# Nanobody design against a Phytophthora parasitica protein

The target is the DNA primase/nucleoside triphosphatase C-terminal domain-containing protein from Phytophthora parasitica.

Target sequence: MTTASNEGIVNYVNELKESGLNGIVHTESQGQYRVERDIMYQHYQRWCETAGEVPDKRSKFCEKLSKLDKRITFKRYKESGATPYGFFFPIDFNQV

Starting nanobody, numbered sequentially along the chain: DVQLVESGGGLVQAGGSLGLSCAASGTISSVNIVGWYRQAPGKQREMVATSFSTGDTEYADSAKGRFTISRDNAKNTVYLQMNSLKPEDTAVYYCNYLLLDSSNRYRFYWGQGTQVTVSS

Folding the sequences together gives this model.
């Protein structure tokens, strides 16, 4: 029941495929939508609370999300003299 | 529709080996995750091995070094080679596929399970 499982994050990805990035702070960059790592993780945590799911730790969430759906990439990007991590989505992620 | 059929279970002595297979049939469009889980009597179902579409694998600590997951995408079949078996490996083993359904949502599909019994 509360053991390691991929079901919670799969359900979260299904929610993203339906709703897109509505309600998540994101930036359009080079033909993709970008969500900063901690913004993405905080949204996931809140979704888990509402859905009654136990969230993975951030490192596991980041590892699993991009492995689950290959259209999602996780990488560093340049912003204001820093190189934060972000998740990158195709603009049509919720349309297919 | 997708059907999953496990095979290869049985009775084996401690220290022995078994190979499990799971064939998927029906309309299969995209396979992101395939895996093996097991459930012993009175225990929760636990992950044993996972193979991602990236080629990465993940194993439970209890399986590392003894079990190997592999897949043959041409045959839509996933395998679990189990070596150095121990009585605590006794369980029903289930294969699991993560597939897109007709509504473009990821869903888990499970096989019926195959019994593995390891005697001392």
């Amino acid at each position: 029941m509360t053991t390691a499982s991929n079901e919670g994050i799969v359900n979260y990805v299904n929610e993203l495929k339906e709703s897109g990035l509505n309600g998540i702070v994101h930036t359009e960059s080079q033909g993709q939508y970008r969500v900063e790592r901690d913004i993405m993780y905080q949204h996931y945590q809140r979704w888990c609370e509402t859905a009654g799911e136990v969230p993975d730790k951030r490192s596991k969430f980041c590892e699993k999300l991009s492995k689950l759906d290959k259209r999602i990439t996780f990488k560093r990007y340049k912003e204001s003299g820093a190189t934060p991590y972000g998740f990158f989505f195709p603009i049509d992620f919720n349309q297919v | 529709d997708v059907q999953l059929v496990e095979s290869g279970g049985g009775l084996v002595q401690a220290g022995g080996s078994l190979g499990l297979s799971c064939a998927a049939s029906g309309t299969i469009s995209s396979v992101n995750i395939v895996g093996w889980y097991r459930q012993a009597p009175g225990k929760q179902r636990e992950m044993v091995a996972t193979s991602f579409s990236t080629g990465d694998t993940e194993y439970a600590d209890s399986a590392k070094g003894r079990f190997t997951i592999s897949r043959d995408n041409a045959k839509n079949t996933v395998y679990l080679q189990m070596n150095s078996l121990k009585p605590e490996d006794t369980a029903v083993y289930y294969c699991n596929y993560l597939l897109l359904d007709s509504s473009n949502r990821y869903r888990f599909y499970w096989g019926q399970g195959t019994q593995v019994t390891v005697s001392s």

Every structure and binding outcome here comes from prediction, not measurement.

## Round 1

Phe108His changes a CDR3 residue whose ring rests against the target's Asn6, Glu7 and Val10. The variant comes out far behind the starting design in the prediction. It cannot be placed reliably on the target, so lost nonpolar contact with Val10 is only a possible cause.

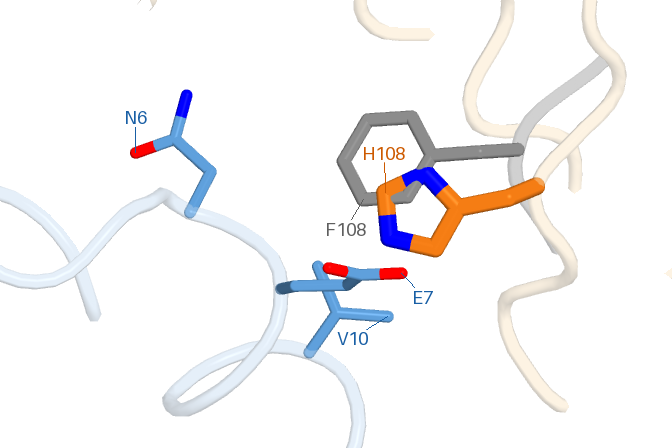
Phe108His, with the old side chain in gray, the new one in orange, and the target's Asn6, Glu7 and Val10 in blue. The close-ups each come from a single predicted structure, whose polar contacts are dashed; the text counts only contacts that most of the models share.

## Round 2

Arg107Val alters a CDR3 residue with no persistent target contact. The replacement is computed to be favorable and joins the running best. Val107 has no stable partner either, but the binder's Arg45, Glu46 and Met47 now engage the target's Glu7, Thr3 and Ala4, respectively. The benefit is probably indirect, perhaps because valine favors an extended backbone.

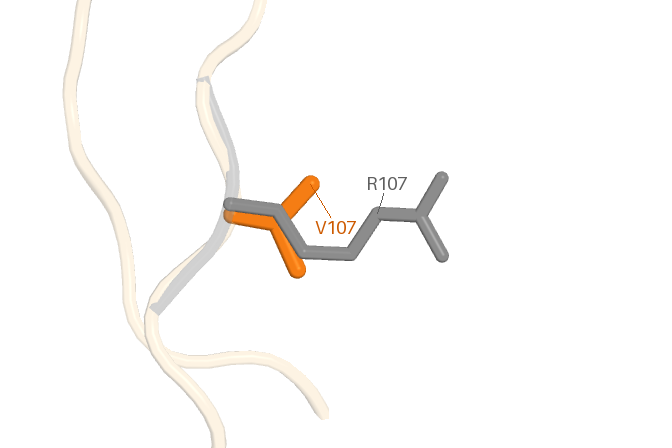
Arg107Val, with no target residue near enough to draw.

## Round 3

Phe108Leu exchanges the ring beside the target's Asn6, Glu7 and Val10 for a branched side chain. It is expected to reduce affinity sharply. No dependable complex emerges, which suggests that hydrophobic character alone is not enough here.

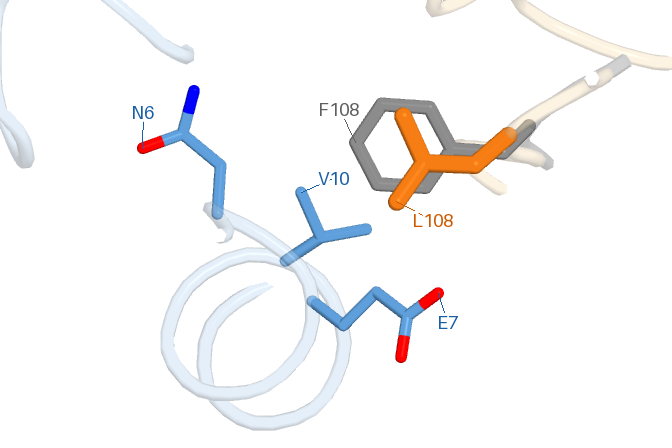
Phe108Leu beside the target's Asn6, Glu7 and Val10.

## Round 4

Tyr106Phe removes a hydroxyl in CDR3. The tyrosine lies against the target's Val13, Lys17 and Asp69, and hydrogen-bonds to Asp69 and the Leu68 backbone. The variant comes out behind in the prediction. Phe106 still fits among the target's Val10, Val13, Lys17 and Leu68 and keeps a backbone bond to Asn14, but the bonds to Asp69 and Leu68 vanish, a likely source of the penalty.

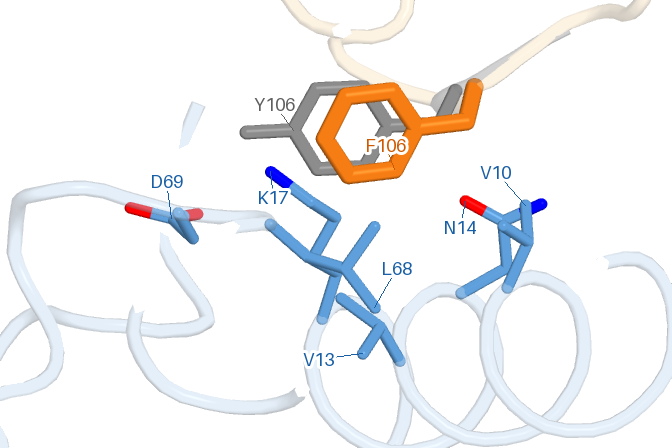
Tyr106Phe among the target's Val10, Val13, Asn14, Lys17, Leu68 and Asp69.

## Round 5

Thr54Asp/Glu58Tyr changes CDR2, where Thr54 grazes the target's Lys67 and Glu58 forms a salt bridge with its Lys60. The pair is expected to enhance affinity, and both replacements enter the running best.

Asp54 forms a salt bridge with the target's Lys67, while Tyr58 only brushes its Glu63. The nanobody shifts: its Leu4 reaches the target's Thr2 and its Tyr106 backbone bonds to the target's Asn6, while its Tyr37, Arg45 and Glu46 lose contacts. The new charge pair may help, but neither replacement can be credited separately.

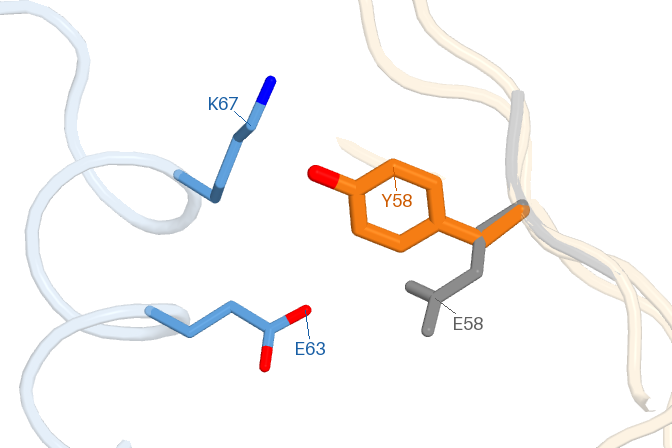
Glu58Tyr near the target's Glu63 and Lys67, with the old binder laid onto the new pose.

## Round 6

Tyr109His alters a CDR3 residue that now leans on Thr2 and Ala4 at the target's N-terminus. It is computed to be unfavorable. His109 holds no lasting contact, and the binder moves, giving up the new contacts of its Leu4 and Tyr106. The larger ring may help anchor that arrangement.

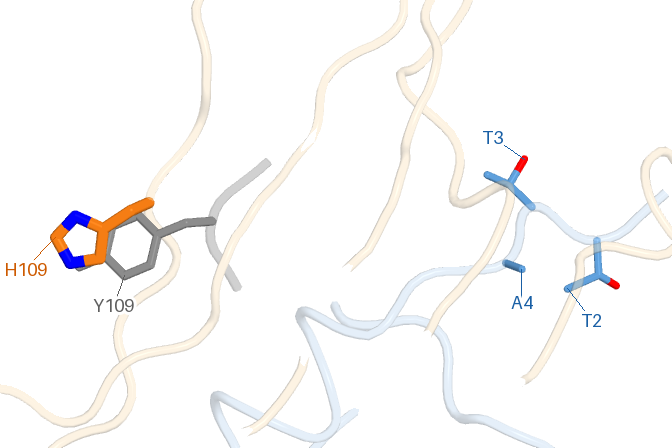
Tyr109His with the target's Thr2, Thr3 and Ala4.

## Round 7

Phe52Tyr adds a hydroxyl to the CDR2 ring lying against the target's Lys67. In the prediction it comes out far behind the running best. Tyr52 still meets that lysine, but the pose changes, and the binder's Leu4 and Asn32 lose their bonds to the target's Thr2 and Leu68. The longer side chain may not fit without displacing the nanobody.

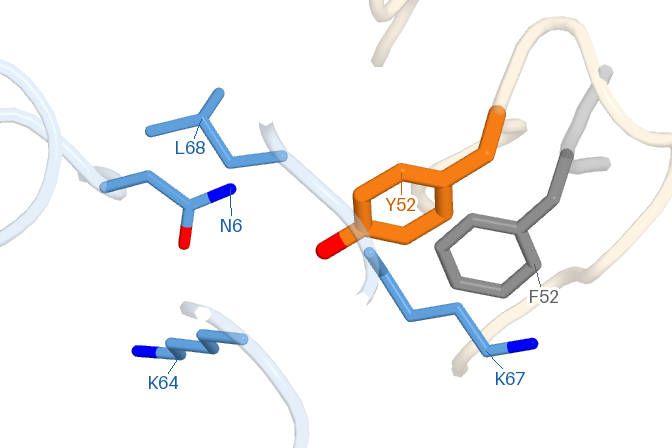
Phe52Tyr with the target's Asn6, Lys64, Lys67 and Leu68.

## Round 8

Tyr109Leu puts an aliphatic side chain where the ring covers the target's Thr2 and Ala4. The replacement is computed to be strongly unfavorable. The binding geometry becomes uncertain; possibly a branched group covers this stretch of the target less well than a broad, flat ring.

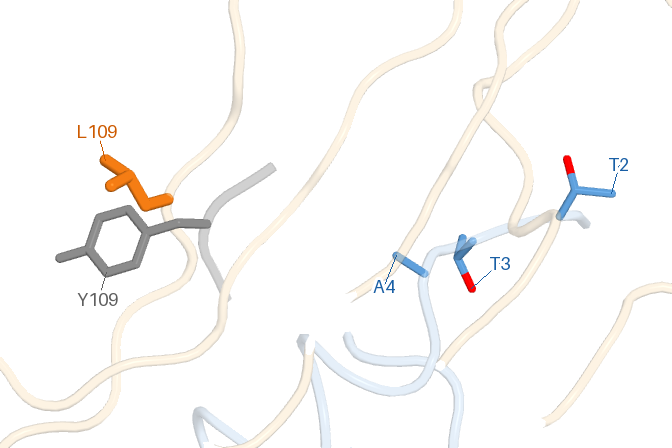
Tyr109Leu beside the target's Thr2, Thr3 and Ala4.

## Round 9

Phe108Gln replaces a residue that now touches the target's Val10 and bonds through its backbone to Ser5 and Asn6. The variant comes out ahead in the prediction and becomes the running best.

Gln108 retains those interactions, settles against the target's Asn6 and Glu7, and hydrogen-bonds to both the backbone and side chain of Glu7. Elsewhere, CDR2 trades salt bridges with the target's Lys67 for contacts with Lys70. Glutamine plausibly combines reach and hydrogen-bond geometry in a way that histidine and leucine do not, although those were tried in earlier designs.

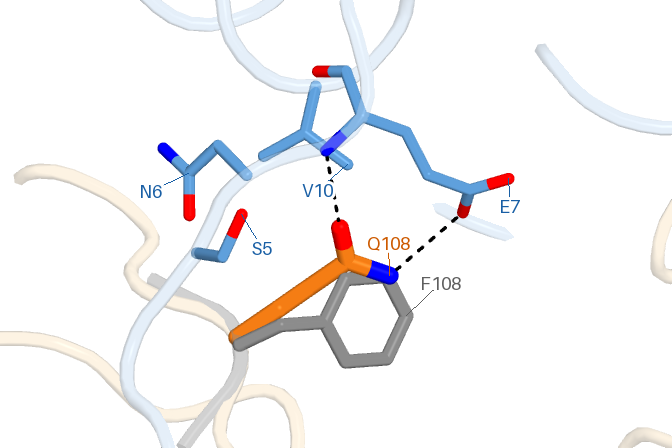
Phe108Gln with the target's Ser5, Asn6, Glu7 and Val10.

## Round 10

Tyr109Arg swaps the ring over the target's Thr2 and Ala4 for a long, charged chain. This is expected to reduce affinity. Arg109 reaches the same residues, yet the binder's Gln108 and Trp110 lose interactions with the target's Ser5. Tyrosine may therefore also keep its neighbors aligned with the target strand.

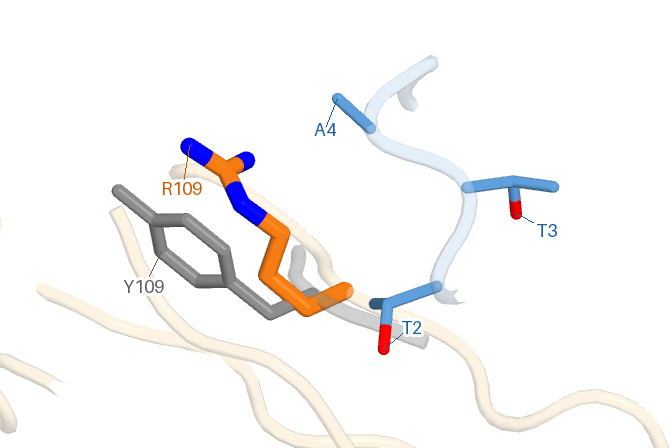
Tyr109Arg alongside the target's Thr2, Thr3 and Ala4.

## Round 11

Asn104Tyr changes a CDR3 residue whose backbone bonds to the target's Lys17. The variant comes out about level in the prediction, and the running best keeps asparagine. Tyr104 preserves the bond and adds contact with the target's Val96, which apparently contributes little.

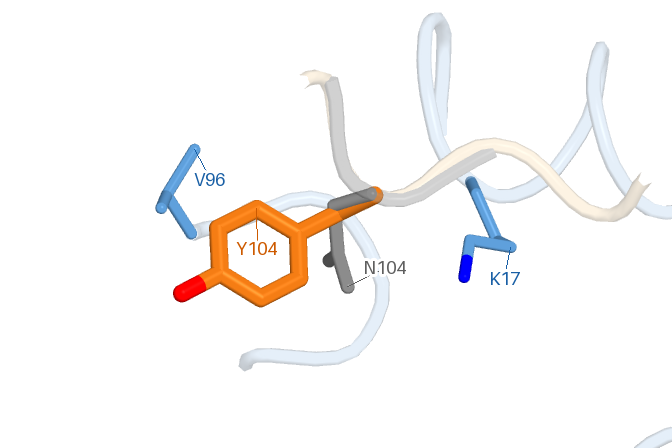
Asn104Tyr near the target's Lys17 and Val96.

## Round 12

Arg105Ser shortens a CDR3 side chain that lies along the target's Asn14 and forms a salt bridge with Glu18. A large reduction in affinity is expected. The variant has no well-defined placement, and serine presumably lacks both the length and the charge to stand in for arginine.

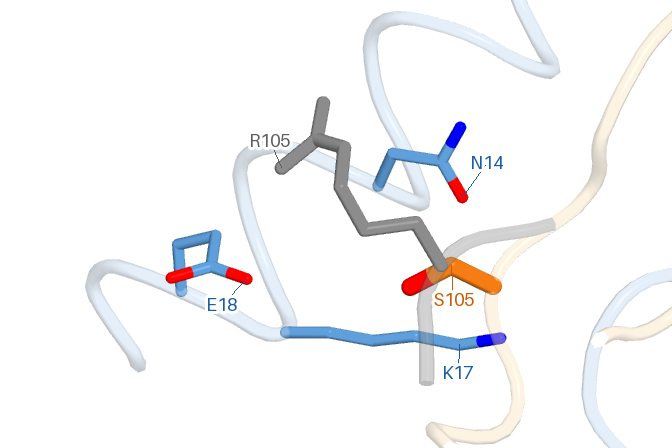
Arg105Ser with the target's Asn14, Lys17 and Glu18.

## Round 13

Phe52His alters the CDR2 ring that now contacts the target's Lys67 and Lys70. The replacement is computed to be favorable and is carried into the running best. His52 stays against Lys67 and adds a hydrogen bond to its backbone, while the binder's Tyr58 moves from the target's Glu63 to Lys70. A compact polar ring seems to supply this bond without the extra length of tyrosine.

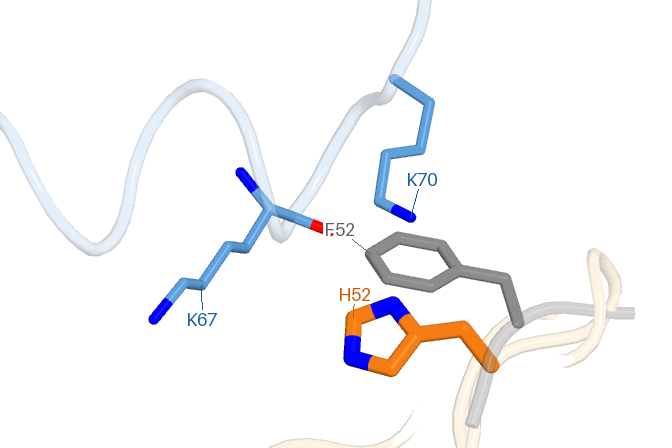
Phe52His beside the target's Lys67 and Lys70.

## Round 14

Asp54Lys reverses the charge of a CDR2 residue now paired with the target's Lys70. The prediction puts it far behind the running best. No reliable bound arrangement is found, and repulsion from the target's Lys67 and Lys70 is a reasonable explanation.

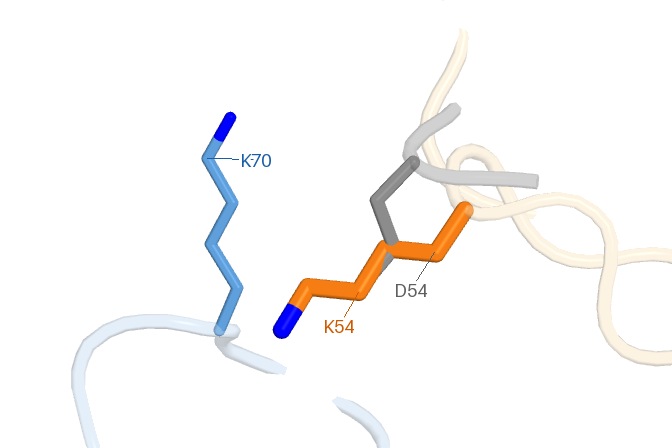
Asp54Lys with the target's Lys70.

## Round 15

Leu98Pro replaces a CDR3 side chain resting on the target's Val10. It is computed to be highly unfavorable. Pro98 only skims the target's Val10 and Leu68, and the binder's Leu4 and His52 lose their bonds to the target's Thr2 and Lys67. Proline probably both thins the hydrophobic contact and distorts the base of the loop.

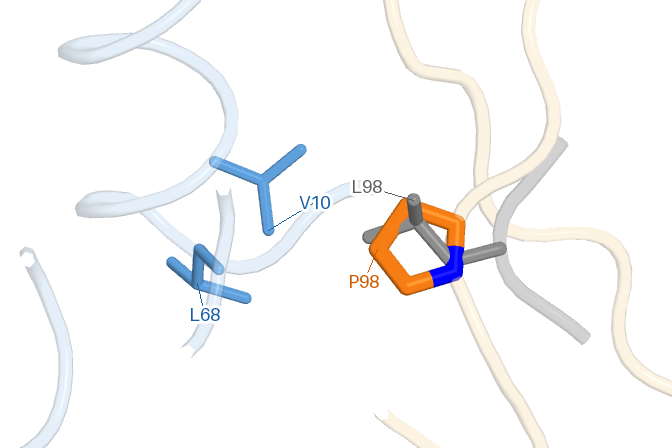
Leu98Pro near the target's Val10 and Leu68.

## Round 16

Asn32Gly/Asn104Asp changes CDR1 and CDR3 together. Asn32 bonds to the backbone of the target's Leu68, and Asn104 to the target's Lys17 and Val96. The pair is expected to reduce affinity greatly.

Gly32 makes no sustained contact, while Asp104 gains a salt bridge with the target's Lys17 but loses the Val96 bond. The binder's His52 and Tyr58 also lose hydrogen bonds. Removing the Asn32 side chain may loosen this region, but the effects of the replacements cannot be separated.

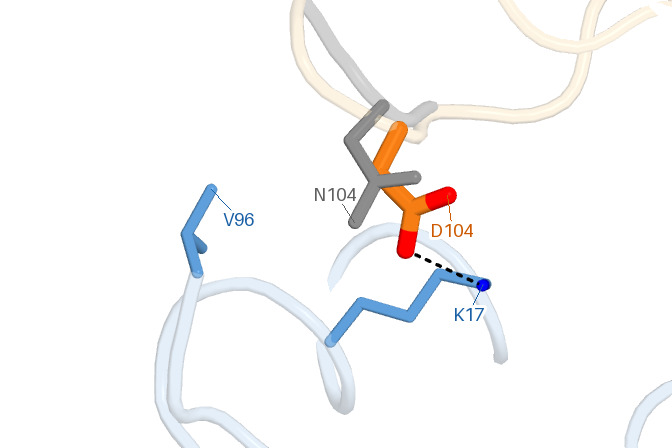
Asn104Asp with the target's Lys17 and Val96.

## Round 17

Tyr106Gln removes the ring that sits against the target's Val13, Lys17 and Asp69 and hydrogen-bonds to Asp69. This variant comes out far behind in the prediction. Its position on the target is unresolved. Together with the milder loss for phenylalanine, this suggests that both the ring and its hydroxyl matter.

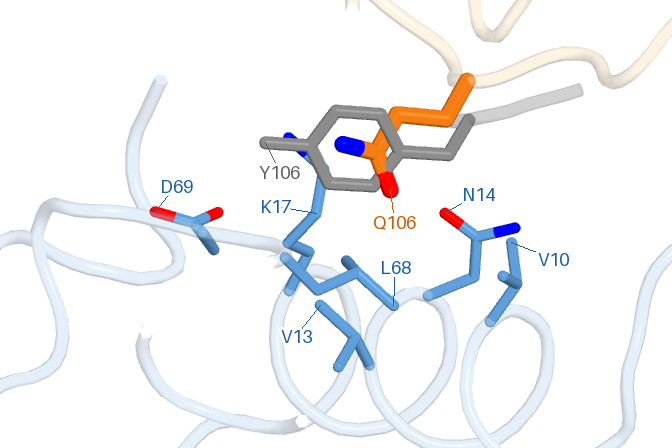
Tyr106Gln laid onto the earlier design's pose, with the target's Val10, Val13, Asn14, Lys17, Leu68 and Asp69.

## Round 18

Gln108Tyr puts a ring where glutamine contacts the target's Asn6, Glu7 and Val10 and hydrogen-bonds to Glu7. The replacement is computed to be unfavorable. Tyr108 keeps the backbone bonds to the target's Ser5 and Asn6 and still touches Val10, but the Glu7 bonds disappear, and the binder's Leu98 and Trp110 lose packing. A bulky ring apparently cannot reproduce the fit of the slimmer amide.

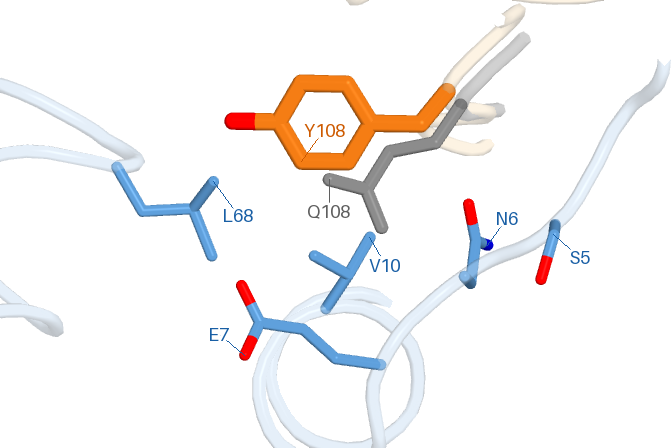
Gln108Tyr with the target's Ser5, Asn6, Glu7, Val10 and Leu68.

## The resulting design

The overall best is the design from round 13, carrying Phe52His/Thr54Asp/Glu58Tyr/Arg107Val/Phe108Gln. It comes out far ahead of the starting nanobody in the prediction, with a confidently modelled interface.

Final sequence: DVQLVESGGGLVQAGGSLGLSCAASGTISSVNIVGWYRQAPGKQREMVATSHSDGDTYYADSAKGRFTISRDNAKNTVYLQMNSLKPEDTAVYYCNYLLLDSSNRYVQYWGQGTQVTVSS

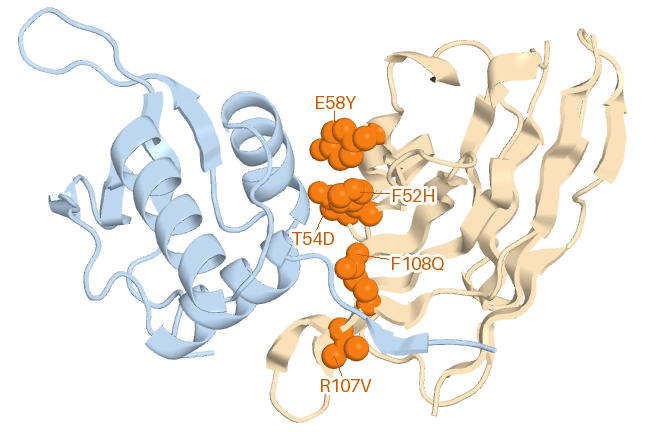
The whole final complex, with the target in pale blue, the binder in pale orange, and side chains that differ from the start as orange spheres.

## What this target wants from a binder

The predictions favor a CDR3 that runs along the target's N-terminal strand and covers the following helix. Binder position 108 does best with glutamine, which bonds to the target's Glu7, and position 109 with tyrosine over the target's Thr2 and Ala4. The binder's framework residues Leu4, Trp110 and Gln112 extend this contact. Against the helix, the favored binder residues are a hydrophobic Leu98, a long Arg105, and Tyr106 with both ring and hydroxyl. Valine is preferred to arginine at 107 despite having no steady partner.

Around the target's Lys67 to Lys70, the predictions favor a compact hydrogen-bonding histidine at binder position 52 and the combination of acidic Asp54 with Tyr58. The binder's Asp56 adds a salt bridge there, and its Asn32 and Ile33 meet the target's Leu68. Binder position 104 tolerates tyrosine without a computed gain.

The predictions argue against lysine at binder position 54, tyrosine at 52, proline at 98, serine at 105, and Asn32Gly/Asn104Asp as a pair. They also disfavor histidine, leucine or tyrosine at 108 and every substitute tried for the tyrosines at 106 and 109.